Side-chain edits in a minibinder for a Larkinella ABM domain-containing protein

The target, an ABM domain-containing protein from Larkinella or possibly one domain of it: MYARTLEGGLRAEAHSDATTYFRLSIGPALRQQPGFLHGQLLANSVTNQCLLLTVWETQADRQAADASRSLQTLLGHLQHYCSQPLVSTDYQLNAQVS

The starting design, a 74-residue minibinder: PSLLEELLAEADKVGAEEGLEPEAVAFIKKHQRRIAAYAKEKGMTKEETEADLAESFRVSLFFMILNHKEKMAQ

The site is mostly helical. One stretch of the target runs from Asp17 through Tyr21 and Leu24 to Gln32, and another presents Ser70, Thr73, Leu74, His77, His80 and Tyr81, with Arg11 on a nearby loop. The binder's second helix, bearing Phe27, His31, Arg34 and Tyr38, reaches from the target's Asp17 to His80. Its third helix, bearing Asp52, Val59, Phe63 and Glu70, runs from the target's His77 to Gln32. All structures here are models, and the effects on binding are estimates untested by experiment.

Edits are always in the binder. Each mutant is made from and compared with the running best, initially the starting design.

1. Ile35Leu with Glu41Gln leaves predicted affinity about the same. In the second helix, Leu35 keeps isoleucine's contact with the target's His80 and also reaches His77, while neutral Gln41 gives up the salt bridge to the target's Arg11. The binder's Arg34 gains one to the target's Asp17. Either these changes matter little or they cancel, and neither edit is kept.

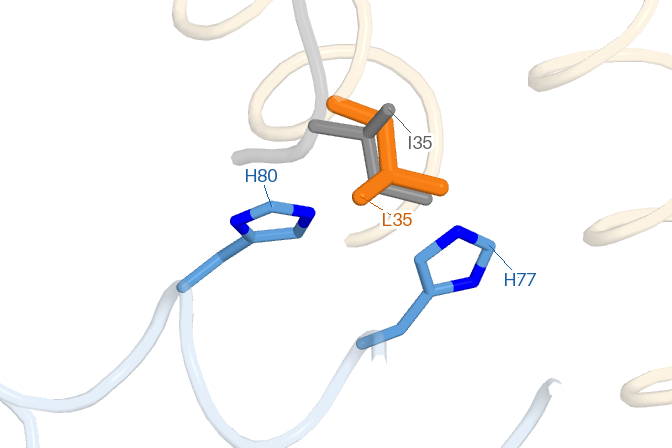
Ile35Leu beside His77 and His80, with the old side chain gray, the new one orange and the target's residues blue. Each close-up shows one of several predicted models, with close polar atoms joined by dashes; the text goes by what most predictions agree on, which may be fewer bonds.

2. Glu55Arg with Ser56His is predicted to bind far worse. In the third helix, Glu55 had a salt bridge to the target's Arg69 and a hydrogen bond to Thr73, and Ser56 bonded to the target's His77. The mutant cannot be placed reliably, so its contacts are unknown. Putting arginine opposite arginine could be costly, as could replacing a small serine with a ring. Both edits are dropped.

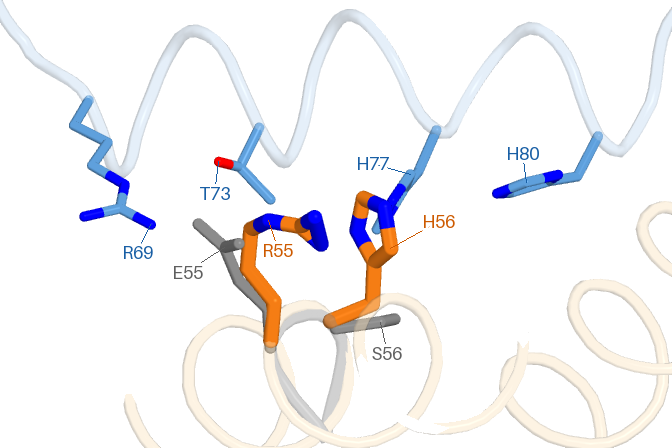
Ser56His and Glu55Arg laid onto the earlier design's pose, near the target's Arg69, Thr73, His77 and His80.

3. Tyr38Phe gives a better predicted binder. Tyrosine, in the second helix, lay against the target's Gln79 and His80, whereas phenylalanine touches only His80. The hydroxyl had no hydrogen bond to the target, so removing it may spare the cost of drawing an unpaired polar group out of water. This mutant becomes the running best.

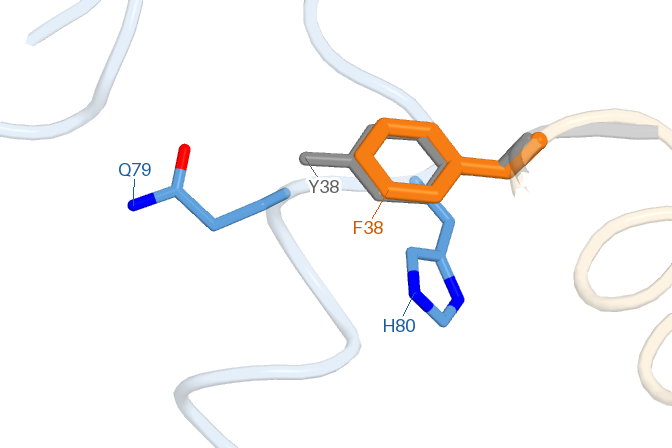
Tyr38Phe beside the target's Gln79 and His80.

4. With Asp52Tyr and Ser60Thr, predicted affinity increases. Asp52 touched and hydrogen-bonded to the target's His77; the longer tyrosine spans His77 and His80 and bonds to the latter. Thr60 retains serine's backbone hydrogen bond to the target's Ser25. Around them, binder Arg34 swaps its bond to the His80 backbone for a salt bridge to Asp17, and binder Glu55 and Ser56 lose their hydrogen bonds. An aromatic ring across the histidines is an attractive explanation, though threonine may contribute. Both edits enter the running best.

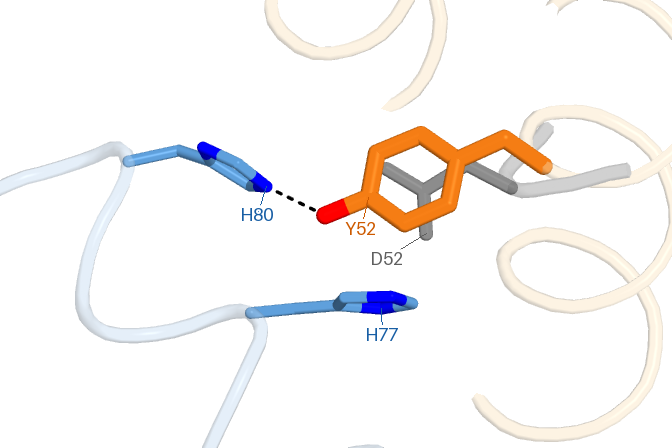
Asp52Tyr beside the target's His77 and His80.

5. The predicted effect of Lys30Gly with Phe63Met is strongly negative. Glycine forfeits lysine's packing and salt bridge with the target's Asp17, and it tends to weaken helices. Phe63 bridged the two stretches of the site, touching the target's Ser25, Pro28 and Ala29 on one side and Ser70 and Leu74 on the other. Methionine holds only the first side. Either loss could explain the result, and neither edit survives.

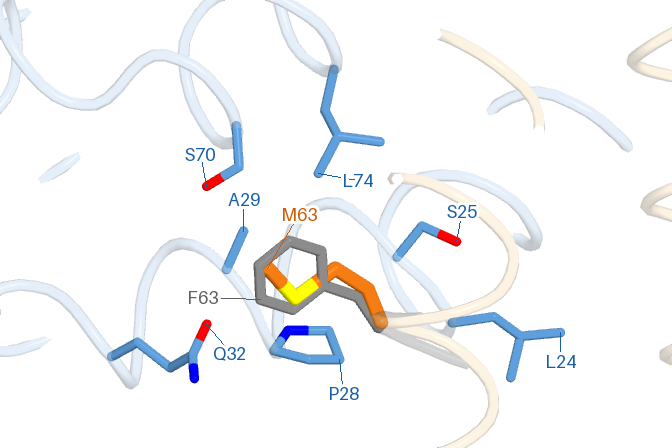
Phe63Met among the target's Ser25, Pro28, Ala29, Ser70 and Leu74.

6. Ser56Met with Leu66Pro makes a much poorer predicted binder. Ser56 only grazed the target's His77, and Leu66 rested on the target's Gln32; the mutant has no dependable binding position. Proline lacks the amide hydrogen a helix needs and may distort the third helix, while methionine may be too large for serine's place. The running best stands.

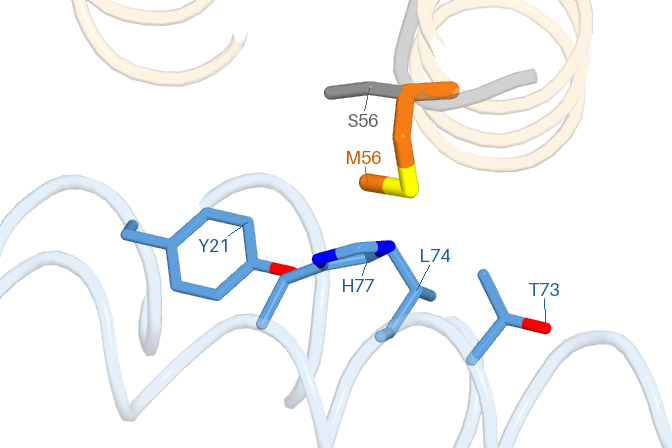
Ser56Met near the target's Tyr21, Thr73, Leu74 and His77.

7. With Ser56Gln alone, predicted affinity decreases sharply. Where serine hardly met the target, glutamine packs against its His77 and hydrogen-bonds to both Tyr21 and His77, while binder Ile35 loses touch with His80. The new bonds look favorable and do not explain the result. I infer that space is tight here, which would also fit the histidine and methionine mutants. Serine stays.

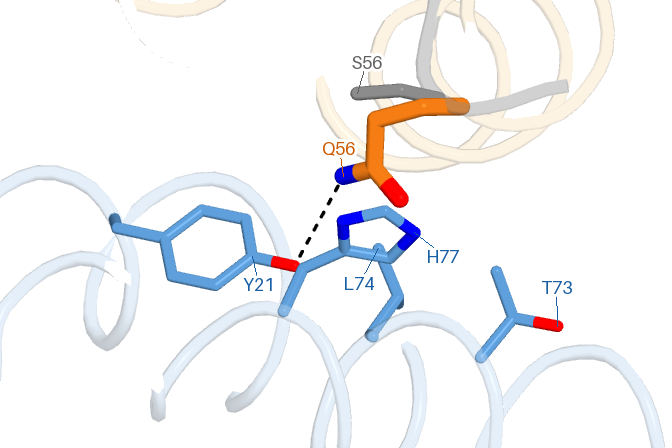
Ser56Gln near the target's Tyr21, Thr73, Leu74 and His77.

8. Lys30Tyr with Leu66Phe is predicted to bind much worse. Tyr30 still touches the target's Asp17, but a hydrogen bond replaces the salt bridge. Binder Arg34 also loses its bridge to Asp17 and its packing on the target's His80 and Tyr81. Phe66 meets the target's Gln32 as leucine did. The disturbance around Arg34 may be the cause, but a cost from the larger Phe66 is equally possible. Both are discarded.

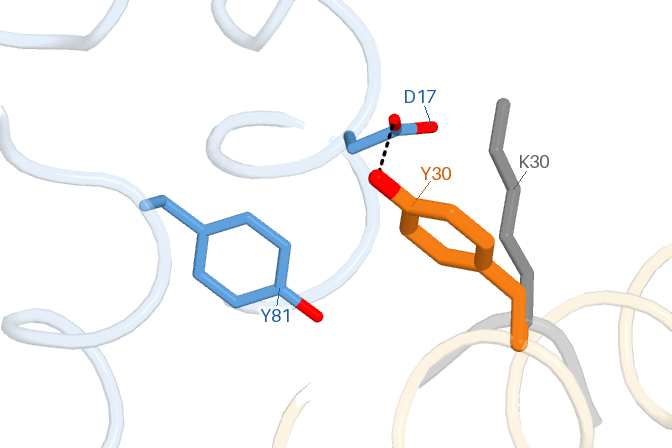
Lys30Tyr near the target's Asp17 and Tyr81.

9. For Phe27Ala with Tyr52Gly, the predicted effect is large and negative. Phe27, in the second helix, covered the target's Asp17, Thr20 and Tyr21, and Tyr52 covered its His77 and His80. Without these rings the model finds no convincing placement. Lost packing surface is the likely reason, perhaps worsened by glycine in a helix, though the edits cannot be weighed separately. Neither is adopted.

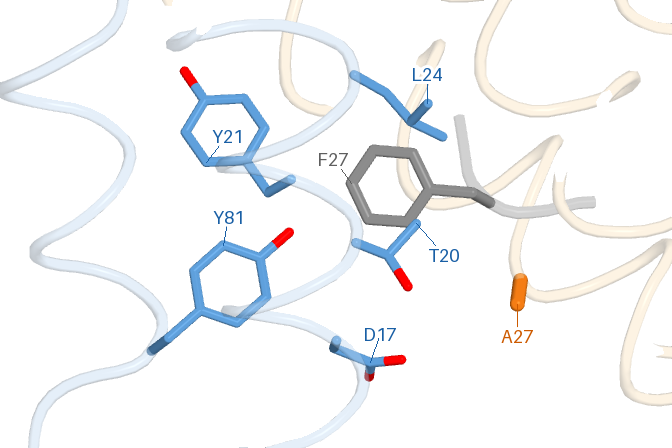
Phe27Ala near the target's Asp17, Thr20, Tyr21 and Leu24.

10. Phe27Met leaves predicted binding essentially unchanged. Methionine keeps the target's Thr20 and Tyr21 and trades Asp17 for Leu24. Binder Glu23 joins the interface, including a salt bridge to the target's Arg23, while binder Lys30, Glu55 and Thr60 each lose some contact. A long, flexible nonpolar chain can apparently stand in for the ring, but the running best keeps phenylalanine.

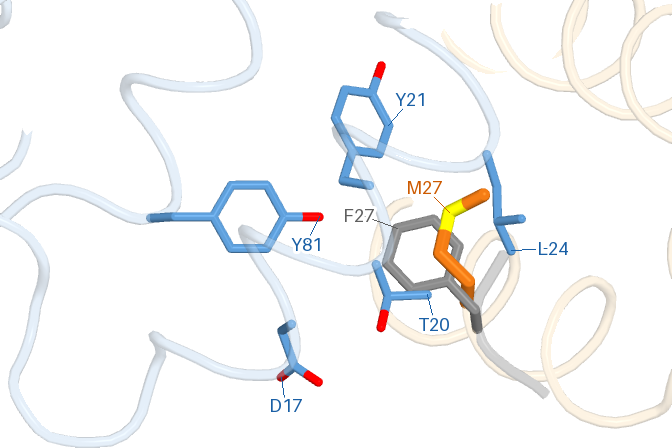
Phe27Met near the target's Asp17, Thr20, Tyr21 and Leu24.

11. Phe27Tyr is a far poorer predicted binder. Tyrosine also shifts from the target's Asp17 to Leu24 while keeping Thr20 and Tyr21. Methionine made that shift without penalty, so the contacts alone do not account for the difference. The added hydroxyl finds no hydrogen-bond partner on the target and may be crowded or buried. The edit is dropped.

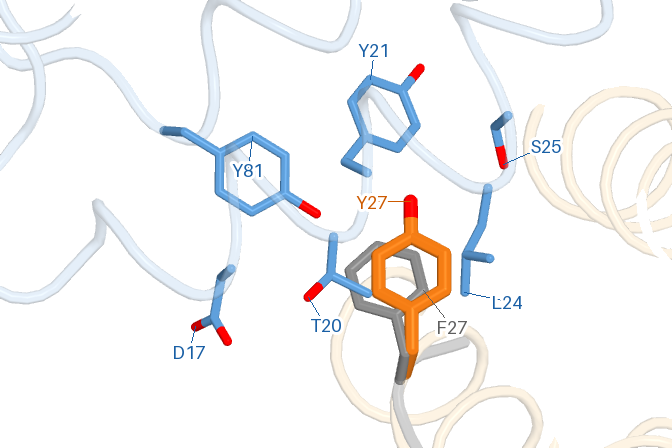
Phe27Tyr near the target's Thr20, Tyr21, Leu24 and Ser25.

12. The predicted effect of Phe38Trp is roughly neutral. Tryptophan lies against the target's His80 just as phenylalanine did, and binder Ser56 regains its hydrogen bond to the target's His77. There seems to be room for a larger ring, but it reaches no new partner. Phe38 remains in the running best.

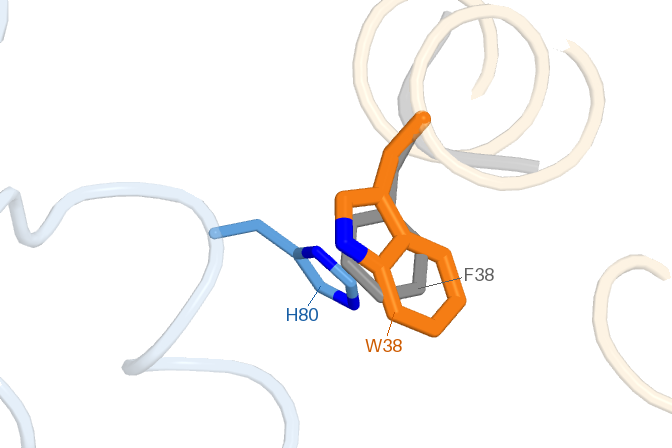
Phe38Trp beside the target's His80.

13. With Lys30Ser and Tyr52Trp, predicted affinity holds about steady. Ser30 hydrogen-bonds to the target's Asp17 in place of the salt bridge. Trp52 covers the target's His77 and His80 but loses tyrosine's hydrogen bond. Unless the edits offset each other, neither lysine's charge nor tyrosine's hydroxyl is essential, which also argues against blaming the lost Lys30 bridge alone in mutants 5 and 8. The pair is not kept.

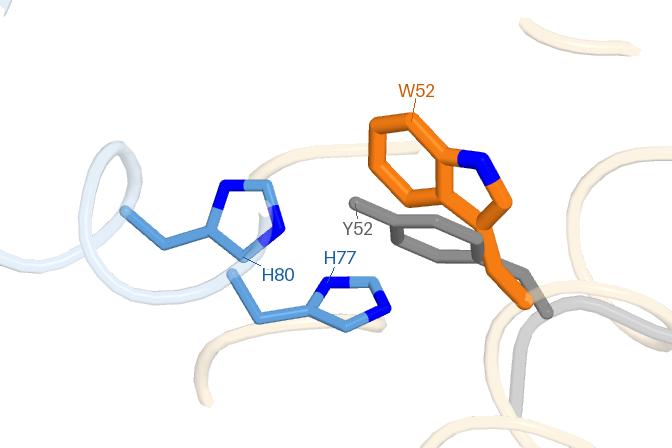
Tyr52Trp beside the target's His77 and His80.

14. Phe38Thr is predicted to bind worse. Threonine still packs on the target's His80 and adds a hydrogen bond to it, while binder Arg34 loses its salt bridge to the target's Asp17. As with tyrosine, a hydroxyl-bearing residue here trails phenylalanine, suggesting that nonpolar contact suits this spot better, although threonine is also much smaller. The running best is unchanged.

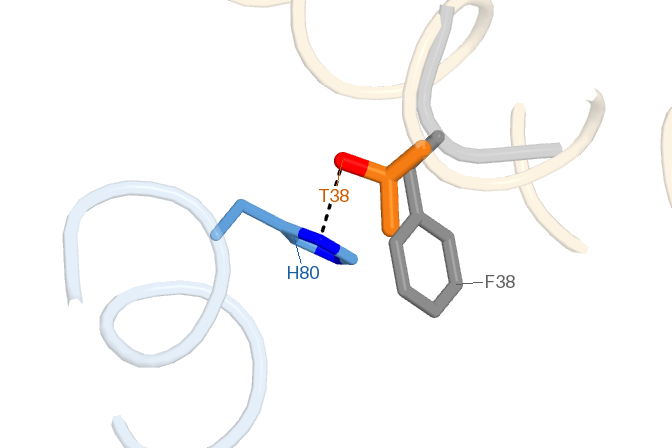
Phe38Thr beside the target's His80.

15. Phe38Val with Ser56Ala has a positive predicted effect. Valine maintains the contact with the target's His80, and alanine, like serine, only brushes His77. Binder Ile35 leaves His80 and binder Arg34 loses its Asp17 bridge, so the contacts do not explain the gain, and losing that bridge is unlikely to explain the threonine result by itself. Valine is a nonpolar match for threonine's shape, and alanine is small and favors helices; either might help. Both join the running best.

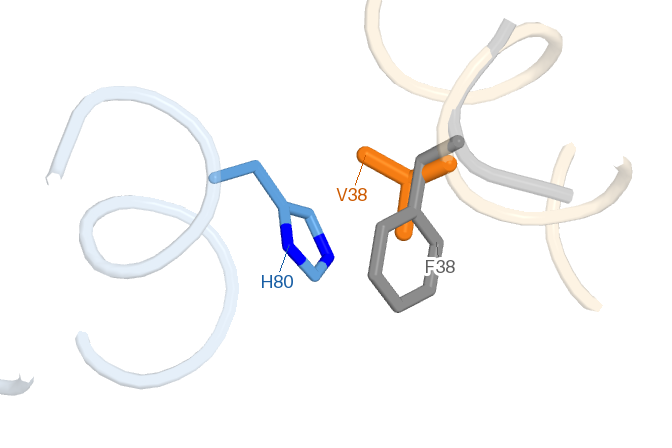
Phe38Val beside the target's His80.

16. Predicted affinity decreases steeply with Lys42Arg and Phe63Ile. Position 42, in the second helix, barely reaches the target's His80 with either side chain. Ile63 keeps the target's Ser25, Pro28, Ala29 and Leu74 but misses Ser70. Binder Thr60 loses its backbone bond to Ser25, and binder Glu70 its salt bridge to the target's Arg31. As with methionine, I suspect incomplete filling of phenylalanine's space, though neither replacement is tested alone. Both edits are set aside.

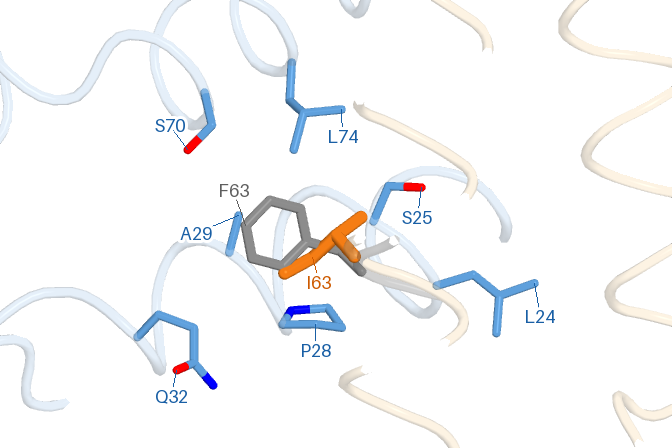
Phe63Ile among the target's Ser25, Pro28, Ala29, Ser70 and Leu74.

17. Phe27Asn gives a much poorer predicted binder. The ring that lay across the target's Asp17, Thr20 and Tyr21 becomes a short polar amide, and no trustworthy arrangement of the complex emerges. This single edit supports the inference that position 27 needs substantial nonpolar surface, which methionine can supply. Phenylalanine is retained.

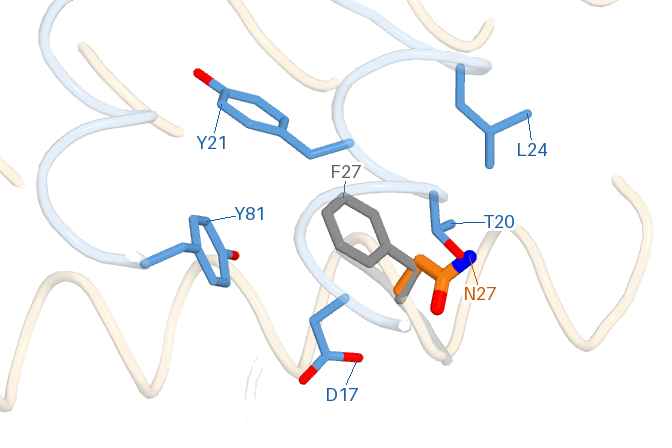
Phe27Asn laid onto the earlier design's pose, near the target's Asp17, Thr20, Tyr21 and Leu24.

18. Thr60His is predicted to bind far worse. Threonine's contribution was a backbone hydrogen bond to the target's Ser25; histidine bonds to Ser25 and packs against both it and Tyr21. Once more, added contacts do not explain a loss. One helical turn from position 56, the binder may sit too close to the target to accommodate a polar ring. Thr60 stays.

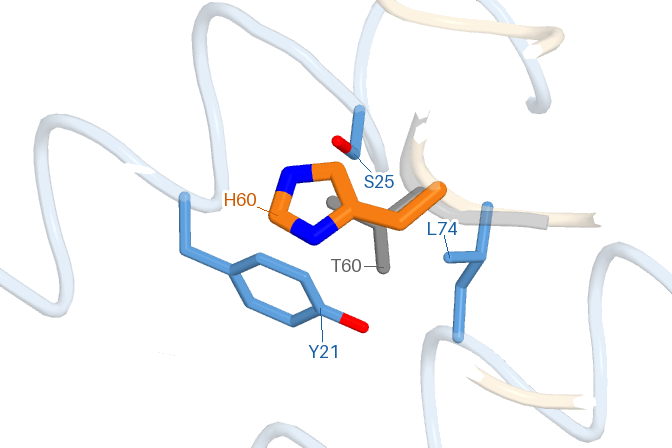
Thr60His near the target's Tyr21, Ser25 and Leu74.

19. Phe27Leu with Leu66Phe has a strongly negative predicted effect. Leu27 meets the same target residues as phenylalanine, Asp17, Thr20 and Tyr21, and Phe66 still lies on the target's Gln32. Binder Glu23 and His31 gain contacts, while binder Thr60 and Glu70 lose hydrogen bonds to Ser25 and Gln32. Leucine may fit less well, but Leu66Phe also appears in mutant 8 and could be the shared liability. Neither edit is carried forward.

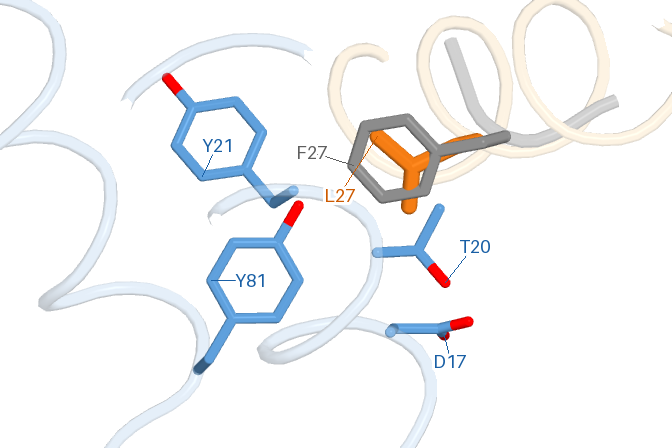
Phe27Leu near the target's Asp17, Thr20, Tyr21 and Tyr81.

The best design overall is mutant 15: PSLLEELLAEADKVGAEEGLEPEAVAFIKKHQRRIAAVAKEKGMTKEETEAYLAEAFRVTLFFMILNHKEKMAQ

It differs from the start by Tyr38Val, Asp52Tyr, Ser56Ala and Ser60Thr. It is predicted to bind far better than the starting design, and its interface is modeled with confidence.

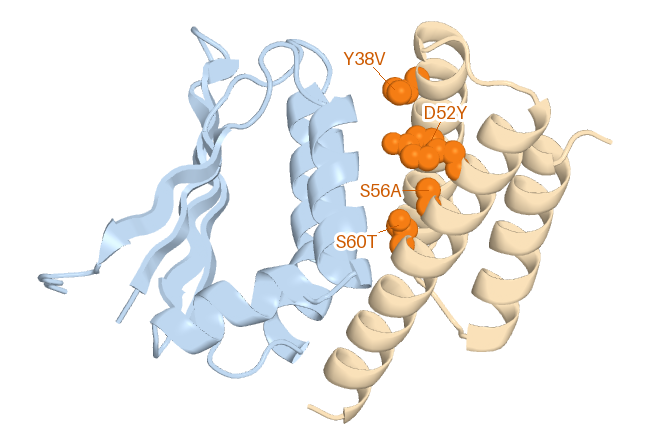
The whole final complex, with the target pale blue, the binder pale orange and side chains that differ from the start as orange spheres.

For this target, the predictions favor a large nonpolar side chain at binder position 27, phenylalanine or methionine, over the target's Thr20 and Tyr21. They favor keeping Phe63 between the target's Pro28 and Leu74, although its replacements come only in paired edits. The target's His77 and His80 appear to suit an aromatic at binder position 52 and a nonpolar residue at 38, where valine works in company with Ala56. Binder positions 56 and 60 do best small, with alanine and threonine in the final design.

Around these, binder His31 and Arg34 meet the target's Tyr81, Lys30 pairs with its Asp17, Val59 and Met64 cover its Leu74 and Leu24, and Asn67 and Glu70 engage its Arg31. Of those positions only 30 is varied, and serine appears acceptable there.

The predictions argue against tyrosine or asparagine at binder position 27, threonine at 38, and bulky residues at 56 or 60, even when they add hydrogen bonds. On the weaker evidence of paired edits, they also disfavor glycine or proline in the contacting helices, arginine at 55 and phenylalanine at 66.